Fitting a nanobody to a DUF3168 domain protein

A surface that mixes hydrocarbon with charge poses a chemical problem. A binder gains by covering nonpolar side chains, but pays for any polar group it takes out of water without supplying a partner. Our site, on a DUF3168 domain-containing protein from Betaproteobacteria, is such a surface, built mainly from a helix and a neighbouring strand.

Target sequence: MADPLAWEMALTRAEFLRLLPVAVGDAPFRIDGDGIVSNGGPPPWRIRLEDRPPRAFGPVGIPVLAVTLEVDADGAARDAFIARFLLGYQRAGG

Starting nanobody: QVQLVESGGGLVQAGGSLRLSCTASGRTSSIYLMAWFRQAPGKEREFLATVNWNAGRIYYMDSVKGRFTISRDKGKNTVYLQMDSLKPEDTAVYYCTAITKDDGIRRYWGQGTQVTVSS

Folding the sequences together gives this model.
């Protein structure tokens, strides 16, 4: 069992979910409240989301979404999933 | 902050080889993974291979397994992609990425290097 990864993202829950299929390589998943669970593998994974208060940026608020990712894999398979997953939330060129 | 600079791209005939390099600078002590991606014209970015920075564990996608070799030199903060038996469908911009892990996860991308494989 590998330790969870946790971080904050500057996007809404809706935007997170819209991008999720690309981030997980079109693997099917199920949403259950604040949790998101893969429909199998490989590898099986789980995500928890927590909406946080927006961060101020001039006249607008920047959304803050806390994300916890668990990947039920070790070694190279875990590394590959994490690398691919994080690509799905990288803006183009940056 | 981490900066990534790719090099080694170019024009090569089908069946040929190229070696890409990507050197990380800045706060490199927190590098967790380095990976190679590519993006062909009109296609989505494609994950190719990754190396776990400290452990040296390597993973390849089936599309490049056996033809491409990822390696790293921790002393030079450099990851390499040796590409052999190149095909026209390998034509793309190749991107190096670094994933750092300290008090959070961050991603860094290089500017990309063009690889063109002529038939």
């Amino acid at each position: 069992m590998a330790d969870p990864l946790a971080w904050e993202m500057a996007l809404t829950r809706a935007e997170f979910l819209r991008l999720l299929p690309v981030a997980v390589g079109d693997a099917p998943f199920r949403i259950d409240g604040d949790g998101i669970v893969s429909n199998g593998g490989p590898p099986p994974w789980r995500i928890r989301l927590e909406d946080r208060p927006p961060r101020a940026f001039g006249p607008v608020g920047i959304p803050v979404l806390a994300v916890t990712l668990e990947v039920d894999a070790d070694g190279a398979a875990r590394d590959a999933f994490i690398a691919r997953f994080l690509l799905g939330y990288q803006r183009a060129g940056g | 902050q981490v900066q990534l600079v790719e090099s080694g791209g170019g024009l090569v005939q089908a069946g040929g080889s190229l070696r890409l390099s990507c050197t990380a600078s800045g706060r490199t002590s927190s590098i967790y993974l380095m990976a190679w991606f590519r993006q062909a014209p009109g296609k989505e970015r494609e994950f190719l291979a990754t190396v776990n920075w400290n452990a040296g564990r390597i993973y390849y996608m089936d599309s490049v397994k056996g033809r491409f070799t990822i390696s790293r030199d921790k002393g030079k903060n450099t990851v390499y992609l040796q590409m052999d038996s190149l095909k026209p469908e390998d034509t793309a911009v190749y991107y190096c990425t670094a994933i750092t892990k300290d008090d959070g996860i961050r991603r860094y991308w290089g500017q990309g290097t063009q690889v063109t494989v002529s038939s």

All structures and outcomes here are model predictions, so experiments might show different effects on binding. Residues are numbered sequentially along each chain, not by an antibody scheme. Every change is made in the nanobody, and each variant is compared with the baseline, the best design so far. The starting nanobody is the first baseline, and it has no reliably predicted position on the target.

We begin with Leu33 to Tyr in CDR1 and Ile99 to Leu in CDR3, neither of which starts with a known partner. The variant is expected to be a weaker binder. Its placement is also uncertain, so contacts cannot explain the result.

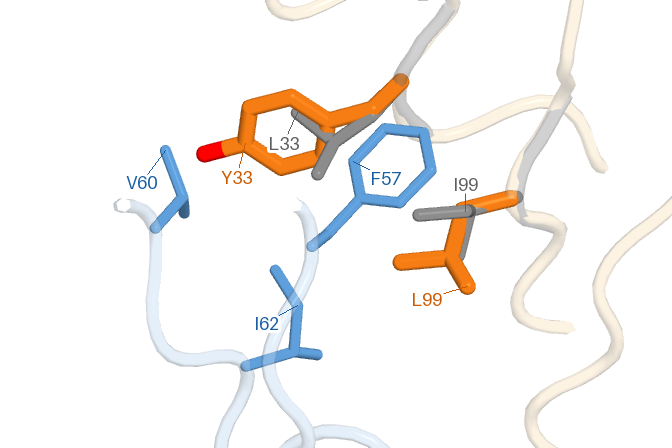
Leu33 to Tyr and Ile99 to Leu near target Phe57, Val60 and Ile62, with the old binder overlaid on the new pose, old side chains gray, new ones orange and target residues blue. Each close-up shows one of several predicted models, with close polar atoms joined by dashes; the text counts only contacts that most of the models share.

In CDR2, Arg57 to Ser removes a positive charge and Ile58 to Val trims a carbon, both at positions with no established contacts. A weaker binder is expected, and the nanobody still finds no definite site.

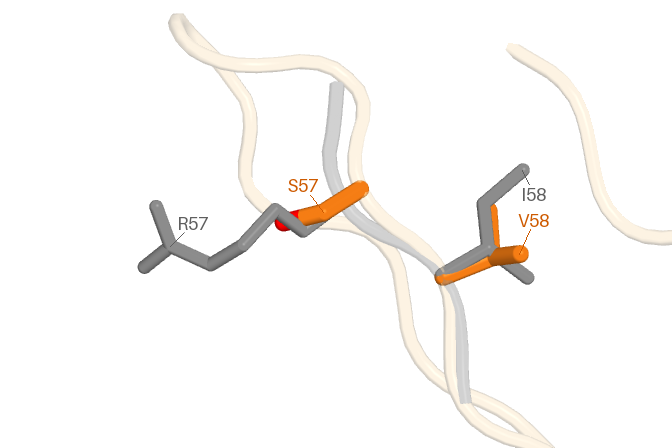
Arg57 to Ser and Ile58 to Val, with the old binder overlaid on the new pose and no target residue near enough to draw.

Tyr32 to Ser takes a ring out of CDR1, while Ile105 to Pro constrains the CDR3 backbone. Neither old residue has a dependable contact. This variant is expected to bind more weakly, with no trustworthy structure to show why.

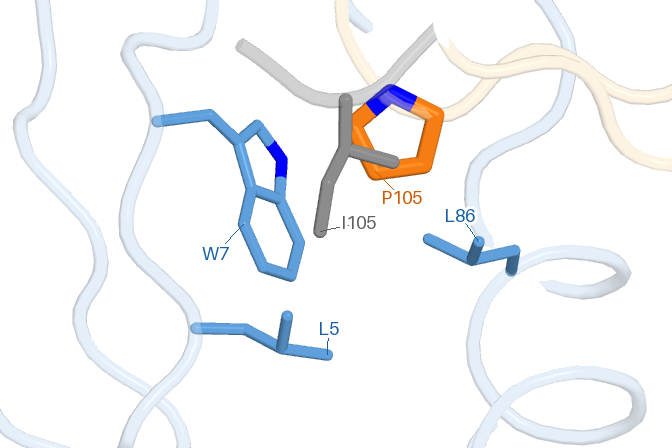
Ile105 to Pro, with target Leu5, Trp7 and Leu86.

Leu33 to Tyr returns, paired with Arg107 to Tyr in CDR3, again with no known contacts at stake. The expectation is a weaker binder. The two added rings leave the docking unresolved.

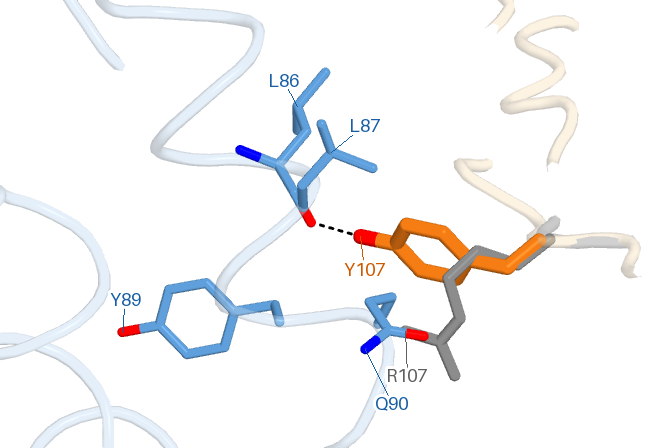
Arg107 to Tyr near target Leu86, Leu87, Tyr89 and Gln90, with the old binder overlaid on the new pose.

Arg57 to Asn and Arg107 to Lys replace two arginines whose partners are undetermined, keeping one of the charges. The result is expected to be a weaker binder. It too lacks a convincing placement, and the starting design stays as the baseline.

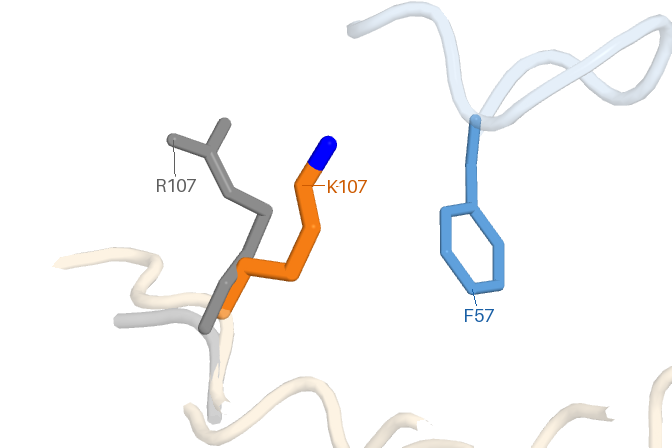
Arg107 to Lys near target Phe57, with the old binder overlaid on the new pose.

Asp103 to Arg reverses a charge in CDR3, and Ile105 to Leu moves a side-chain branch outward. Neither old residue has a defined partner. The variant is expected to be a much stronger binder and becomes the baseline. A definite interface appears. Arg103 lies against the target's Glu8, forming both a salt bridge and a backbone-to-backbone hydrogen bond, although it also comes near the target's positive Arg55. Leu105 nestles among the target's Leu5, Trp7 and Leu86. Charge pairing beside a nonpolar contact plausibly anchors the loop, but this variant cannot divide the credit.

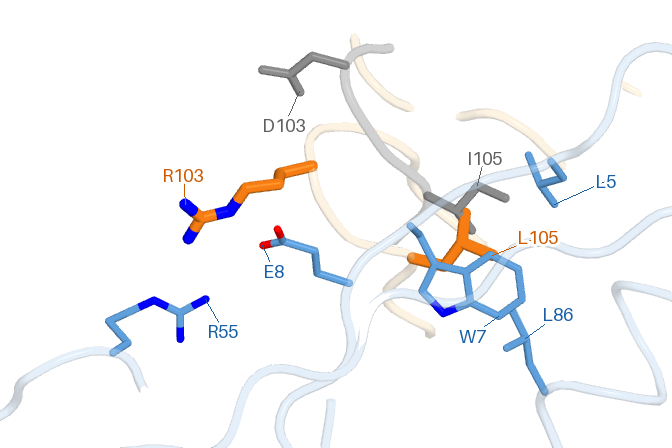
Asp103 to Arg and Ile105 to Leu, with target Leu5, Trp7, Glu8, Arg55 and Leu86.

Next come Tyr32 to Phe and Ile58 to Leu. Tyr32 hydrogen-bonds to the target's Arg78 and rests on its Ile82, while Ile58 only grazes its Ala76. A stronger binder is expected, and both changes are carried forward. Phe32 now meets the target's Leu5, which Leu105 gives up. Leu58 remains peripheral, but neighbouring Arg57 gains contact with the target's Ala76. Better nonpolar packing may outweigh the lost hydrogen bond, or a shift in CDR2 may be responsible.

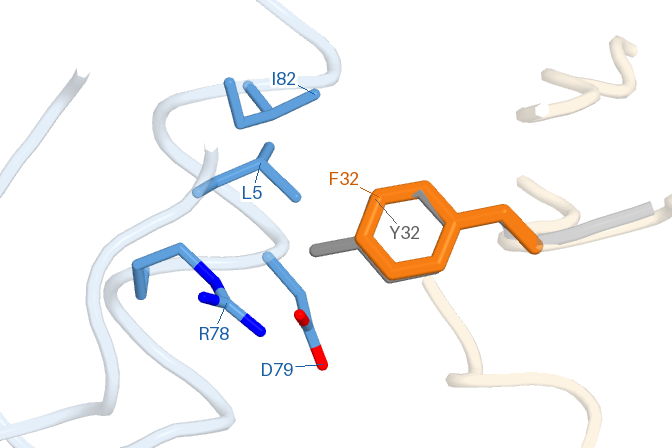
Tyr32 to Phe, with target Leu5, Arg78, Asp79 and Ile82.

Ile31 to Leu alters a CDR1 residue with no lasting target contact, and Gly104 to Asp alters a CDR3 residue that just brushes the target's Trp7 and Glu8. This pair is expected to make a much weaker binder. The new residues engage no more than the old ones, and Arg57 loses its contact with the target's Ala76. So little visible difference does not explain so large a drop, though altered loop shape might.

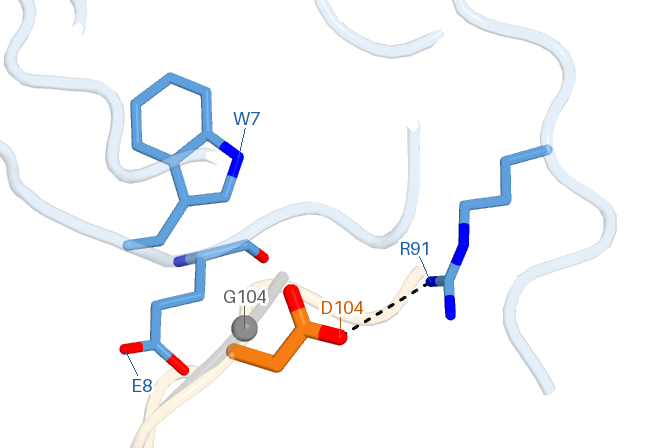
Gly104 to Asp, with target Trp7, Glu8 and Arg91.

Phe32 to Gln and Arg57 to Ser introduce neutral polar side chains. Phe32 covers the target's Leu5, while Arg57 lies over its Gly75 and Ala76 and forms a salt bridge with its Asp79, close to its Arg78. Binding is expected to be much weaker, and the model can no longer place the nanobody reliably. Glutamine is a poor substitute for a nonpolar ring, and serine cannot make a salt bridge, so either could be the cause.

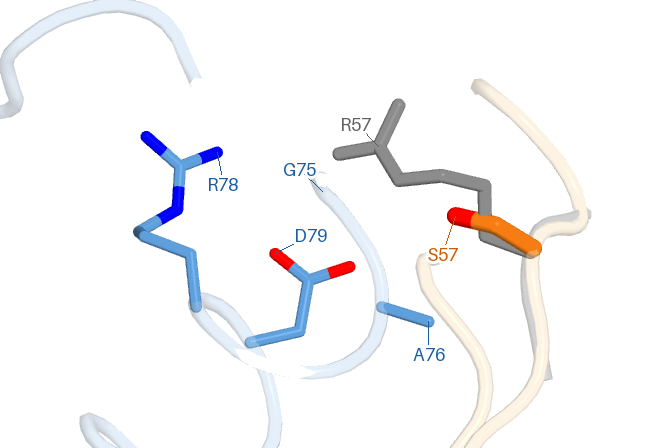
Arg57 to Ser near target Gly75, Ala76, Arg78 and Asp79, with the variant overlaid on the baseline's pose.

Gly104 to Asp is now combined with Arg107 to Met. Gly104 skims the target's Trp7 and Glu8, and Arg107 hydrogen-bonds to the backbone of its Ala83. The variant is expected to be a stronger binder and takes over as the baseline. Met107 settles against the target's Leu86 and Gln90, while Asp104 stays marginal. Framework Phe47 gains contact with the target's Ala83, Arg57 adds a hydrogen bond to the backbone of its Gly75, and Asn52 loses its packing against its Asp79. Flexible, uncharged methionine probably suits this stretch of helix. Since Asp104 is tolerated here, Ile31 to Leu becomes the likelier culprit in their earlier pairing.

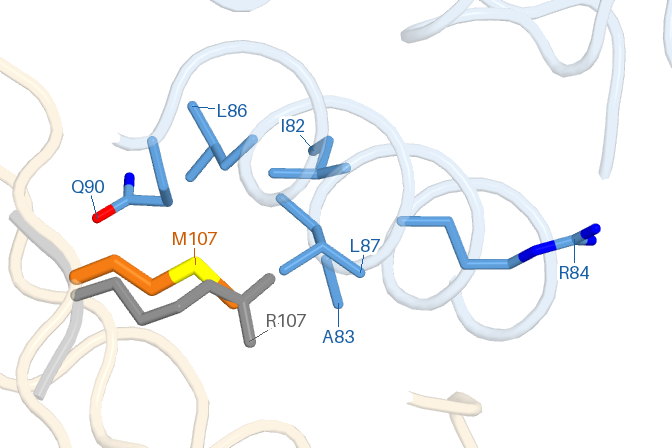
Arg107 to Met, with target Ile82, Ala83, Arg84, Leu86, Leu87 and Gln90.

Phe32 to Trp enlarges a ring that now touches the target's Leu5 and Ile82, and Leu105 to Ile reshapes a side chain resting on its Trp7 and Leu86. Here a weaker binder is expected. Both new residues keep those partners, and Ile105 also reaches the target's Leu5. However, Leu33 parts from the target's Ile82, Lys101 loses a hydrogen bond to the backbone of its Ala6, and Arg57 moves away from its Arg78. The new shapes may nudge their neighbours out of place.

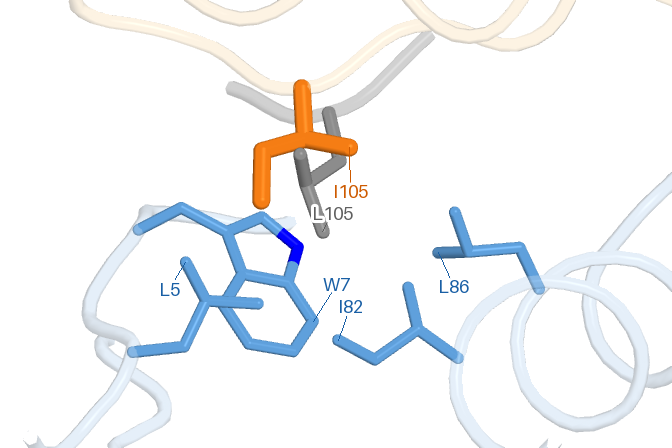
Leu105 to Ile, with target Leu5, Trp7, Ile82 and Leu86.

Thr50 to Ile in CDR2 and Lys101 to Met in CDR3 both remove polar groups. Thr50 sits against the target's Asp79 and Ala80, while Lys101 lies along its Leu5 and hydrogen-bonds to its Ala6 backbone. The variant is expected to be a much weaker binder. Both positions keep their packing, but that hydrogen bond disappears. Arg57 loses its bond to the target's Gly75 and its contact with Ala76, Phe47 leaves the target's Ala83, and Asp104 approaches the like-charged target Glu8. Regained packing by Asn52 and Leu105 apparently cannot compensate. Extra hydrocarbon seems unhelpful where it costs polar pairing.

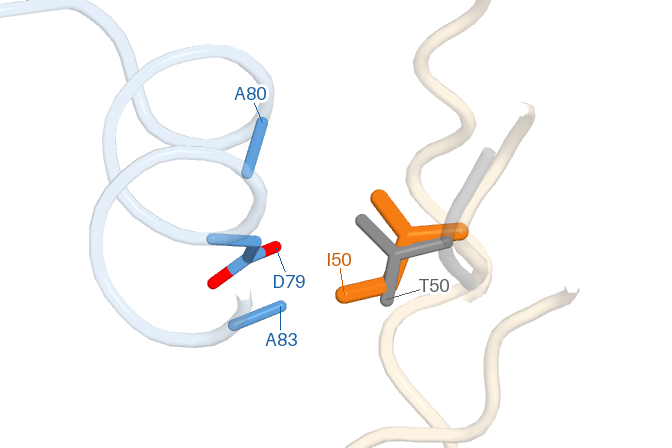
Thr50 to Ile, with target Asp79, Ala80 and Ala83.

Lys101 to Glu reverses the charge beside the target's Leu5 and Ala6, and Leu105 to Gly deletes the side chain covering its Trp7 and Leu86. A much weaker binder is expected, with no dependable docking. Glycine would leave the nonpolar patch uncovered, and glutamate adds negative charge to a loop facing the target's Glu8.

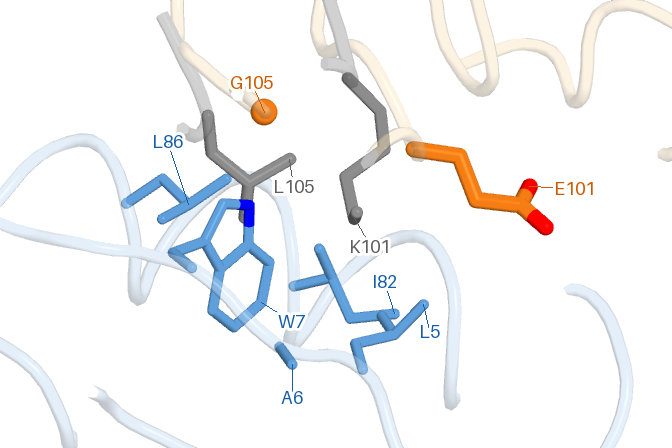
Lys101 to Glu and Leu105 to Gly, with target Leu5, Ala6, Trp7, Ile82 and Leu86.

Asp104 to Asn neutralizes a residue at the fringe of the target's Trp7 and Glu8, while Leu105 to Tyr puts a ring where leucine meets its Trp7 and Leu86. This variant is expected to bind much more weakly, and its position becomes uncertain. Tyrosine may be too bulky for the space, although a contribution from asparagine cannot be excluded.

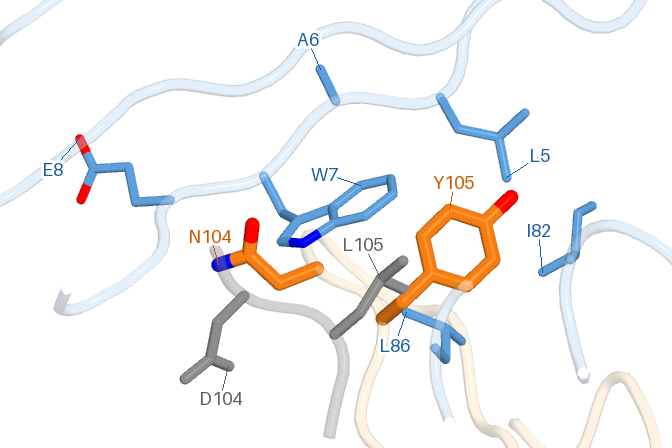
Asp104 to Asn and Leu105 to Tyr, with target Leu5, Ala6, Trp7, Glu8, Ile82 and Leu86.

Lys101 to Thr shortens the residue that reaches the target's Leu5 and Ala6, and Leu105 to Ile again alters the contact with its Trp7 and Leu86. The pair is expected to give a much weaker binder, without a settled interface. Ile105 allowed docking when paired with Trp32, so suspicion falls mainly on the loss of lysine's reach and charge.

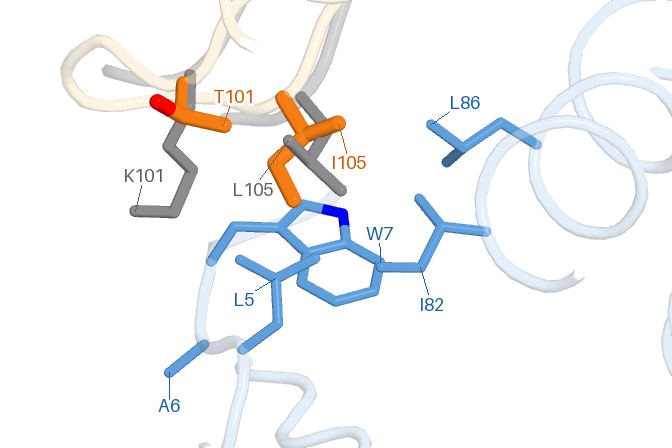
Lys101 to Thr and Leu105 to Ile, with target Leu5, Ala6, Trp7, Ile82 and Leu86.

Leu33 to Lys and Met107 to Val alter two contacts with the target helix, Leu33 at Asp79 and Ile82, and Met107 at Leu86 and Gln90. Much weaker binding is expected, and no clear arrangement emerges. Lysine could in principle pair with the aspartate, but it may instead bury a charge against the isoleucine. Valine may also be too short to replace methionine.

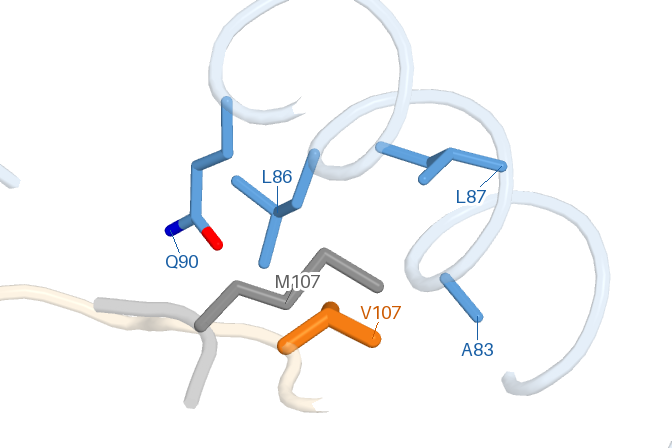
Met107 to Val, with target Ala83, Leu86, Leu87 and Gln90.

Asn52 to Thr changes a CDR2 residue that hydrogen-bonds to the target's Asp79, and Asp104 to Arg reverses the charge at the edge of its Trp7 and Glu8. The variant is expected to be a much weaker binder and cannot be placed with confidence. Threonine may miss the hydrogen bond, or a second arginine may disturb the loop beside Arg103. A nearby opposite charge is apparently no guarantee of a gain.

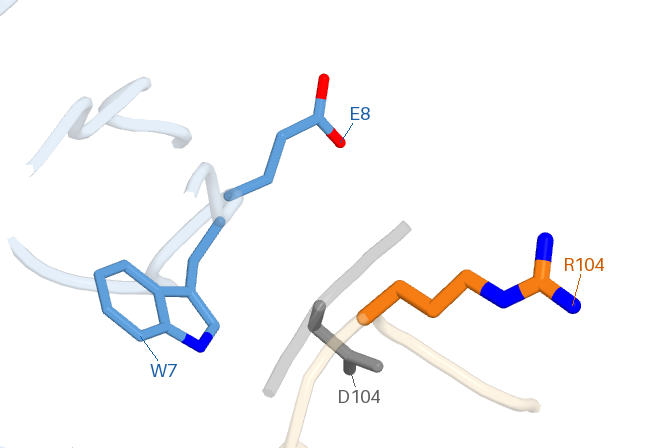
Asp104 to Arg, with target Trp7 and Glu8.

Arg103 to Asp and Met107 to Arg restore two starting residues. Arg103 holds the target's Glu8 through side chain and backbone, and Met107 lies on its Leu86 and Gln90. The expected result is a much weaker binder, and the defined interface is lost. Earlier baselines docked with Arg107, so the likelier cause is Asp103, which would turn attraction to the target's Glu8 into repulsion.

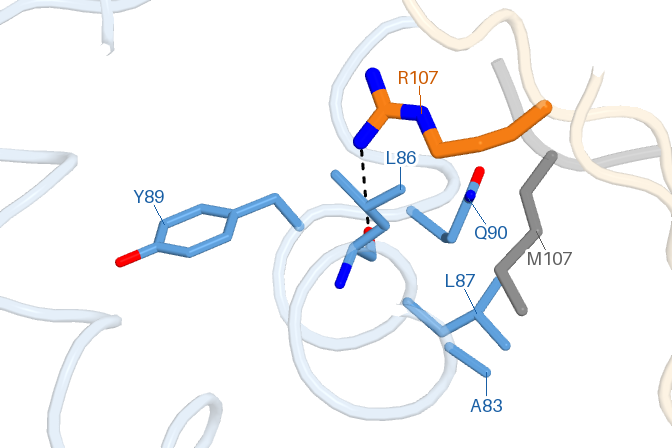
Met107 to Arg, with target Ala83, Leu86, Leu87, Tyr89 and Gln90.

Arg57 to Leu replaces the residue that contacts the target's Gly75, Ala76 and Asp79, and Ile99 to Thr replaces one that covers its Ala83 and Leu86. This is expected to be a much weaker binder. Leu57 makes only glancing contact, with no salt bridge or hydrogen bond, and Thr99 scarcely reaches the target's Leu86. Phe32 also leaves the target's Leu5, and Arg103 loses its packing and backbone bond with its Glu8. Met107 and Trp109 gain contacts with the target's Ala83 and Gln90 respectively, suggesting that the nanobody shifts as its hold on the helix loosens.

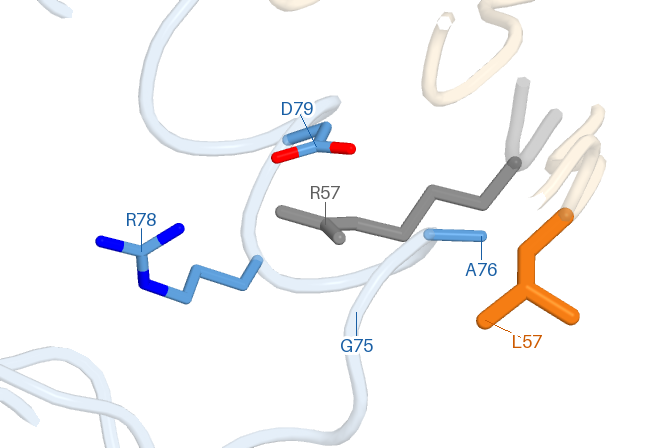
Arg57 to Leu, with target Gly75, Ala76, Arg78 and Asp79.

The best design overall carries Tyr32 to Phe, Ile58 to Leu, Asp103 to Arg, Gly104 to Asp, Ile105 to Leu and Arg107 to Met. It is expected to be a much stronger binder than the start, and its interface is predicted with confidence.

Final nanobody: QVQLVESGGGLVQAGGSLRLSCTASGRTSSIFLMAWFRQAPGKEREFLATVNWNAGRLYYMDSVKGRFTISRDKGKNTVYLQMDSLKPEDTAVYYCTAITKDRDLRMYWGQGTQVTVSS

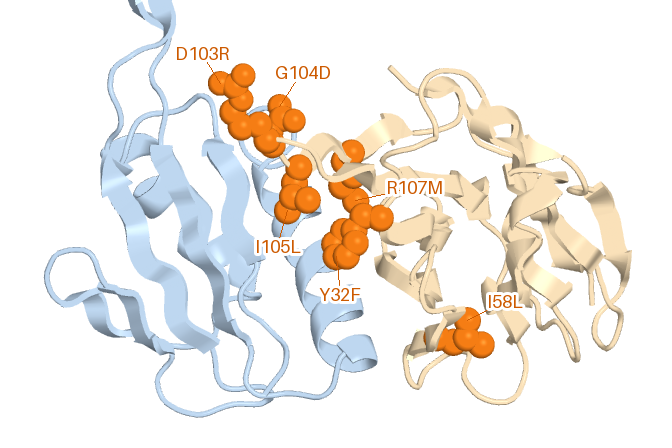
The whole final complex, with the target pale blue, the binder pale orange and side chains that differ from the start shown as orange spheres.

For this target, the predictions favor a nonpolar core of well-fitted side chains. Nanobody Phe32 and Leu33 cover the target's Ile82, with Phe32 also reaching Leu5, while nanobody Ile99, Leu105 and Met107 surround the target's Leu86, with Leu105 also meeting Trp7. Nanobody Phe37, Arg45, Phe47, Tyr59 and Trp109 extend the cover along the helix, though none of these was varied.

Around that core, the predictions favor specific polar partners: nanobody Arg103 for the target's Glu8, Lys101 for its Ala6 backbone, and Arg57 and Asn52 for its Asp79, with small Thr50 alongside. They disfavor acidic residues at nanobody positions 101 and 103, removal of the arginine at 57, polar or charged replacements at 32, 33 and 99, and much larger or smaller residues at 105. Because every variant carries two changes, these single-position preferences remain inferences.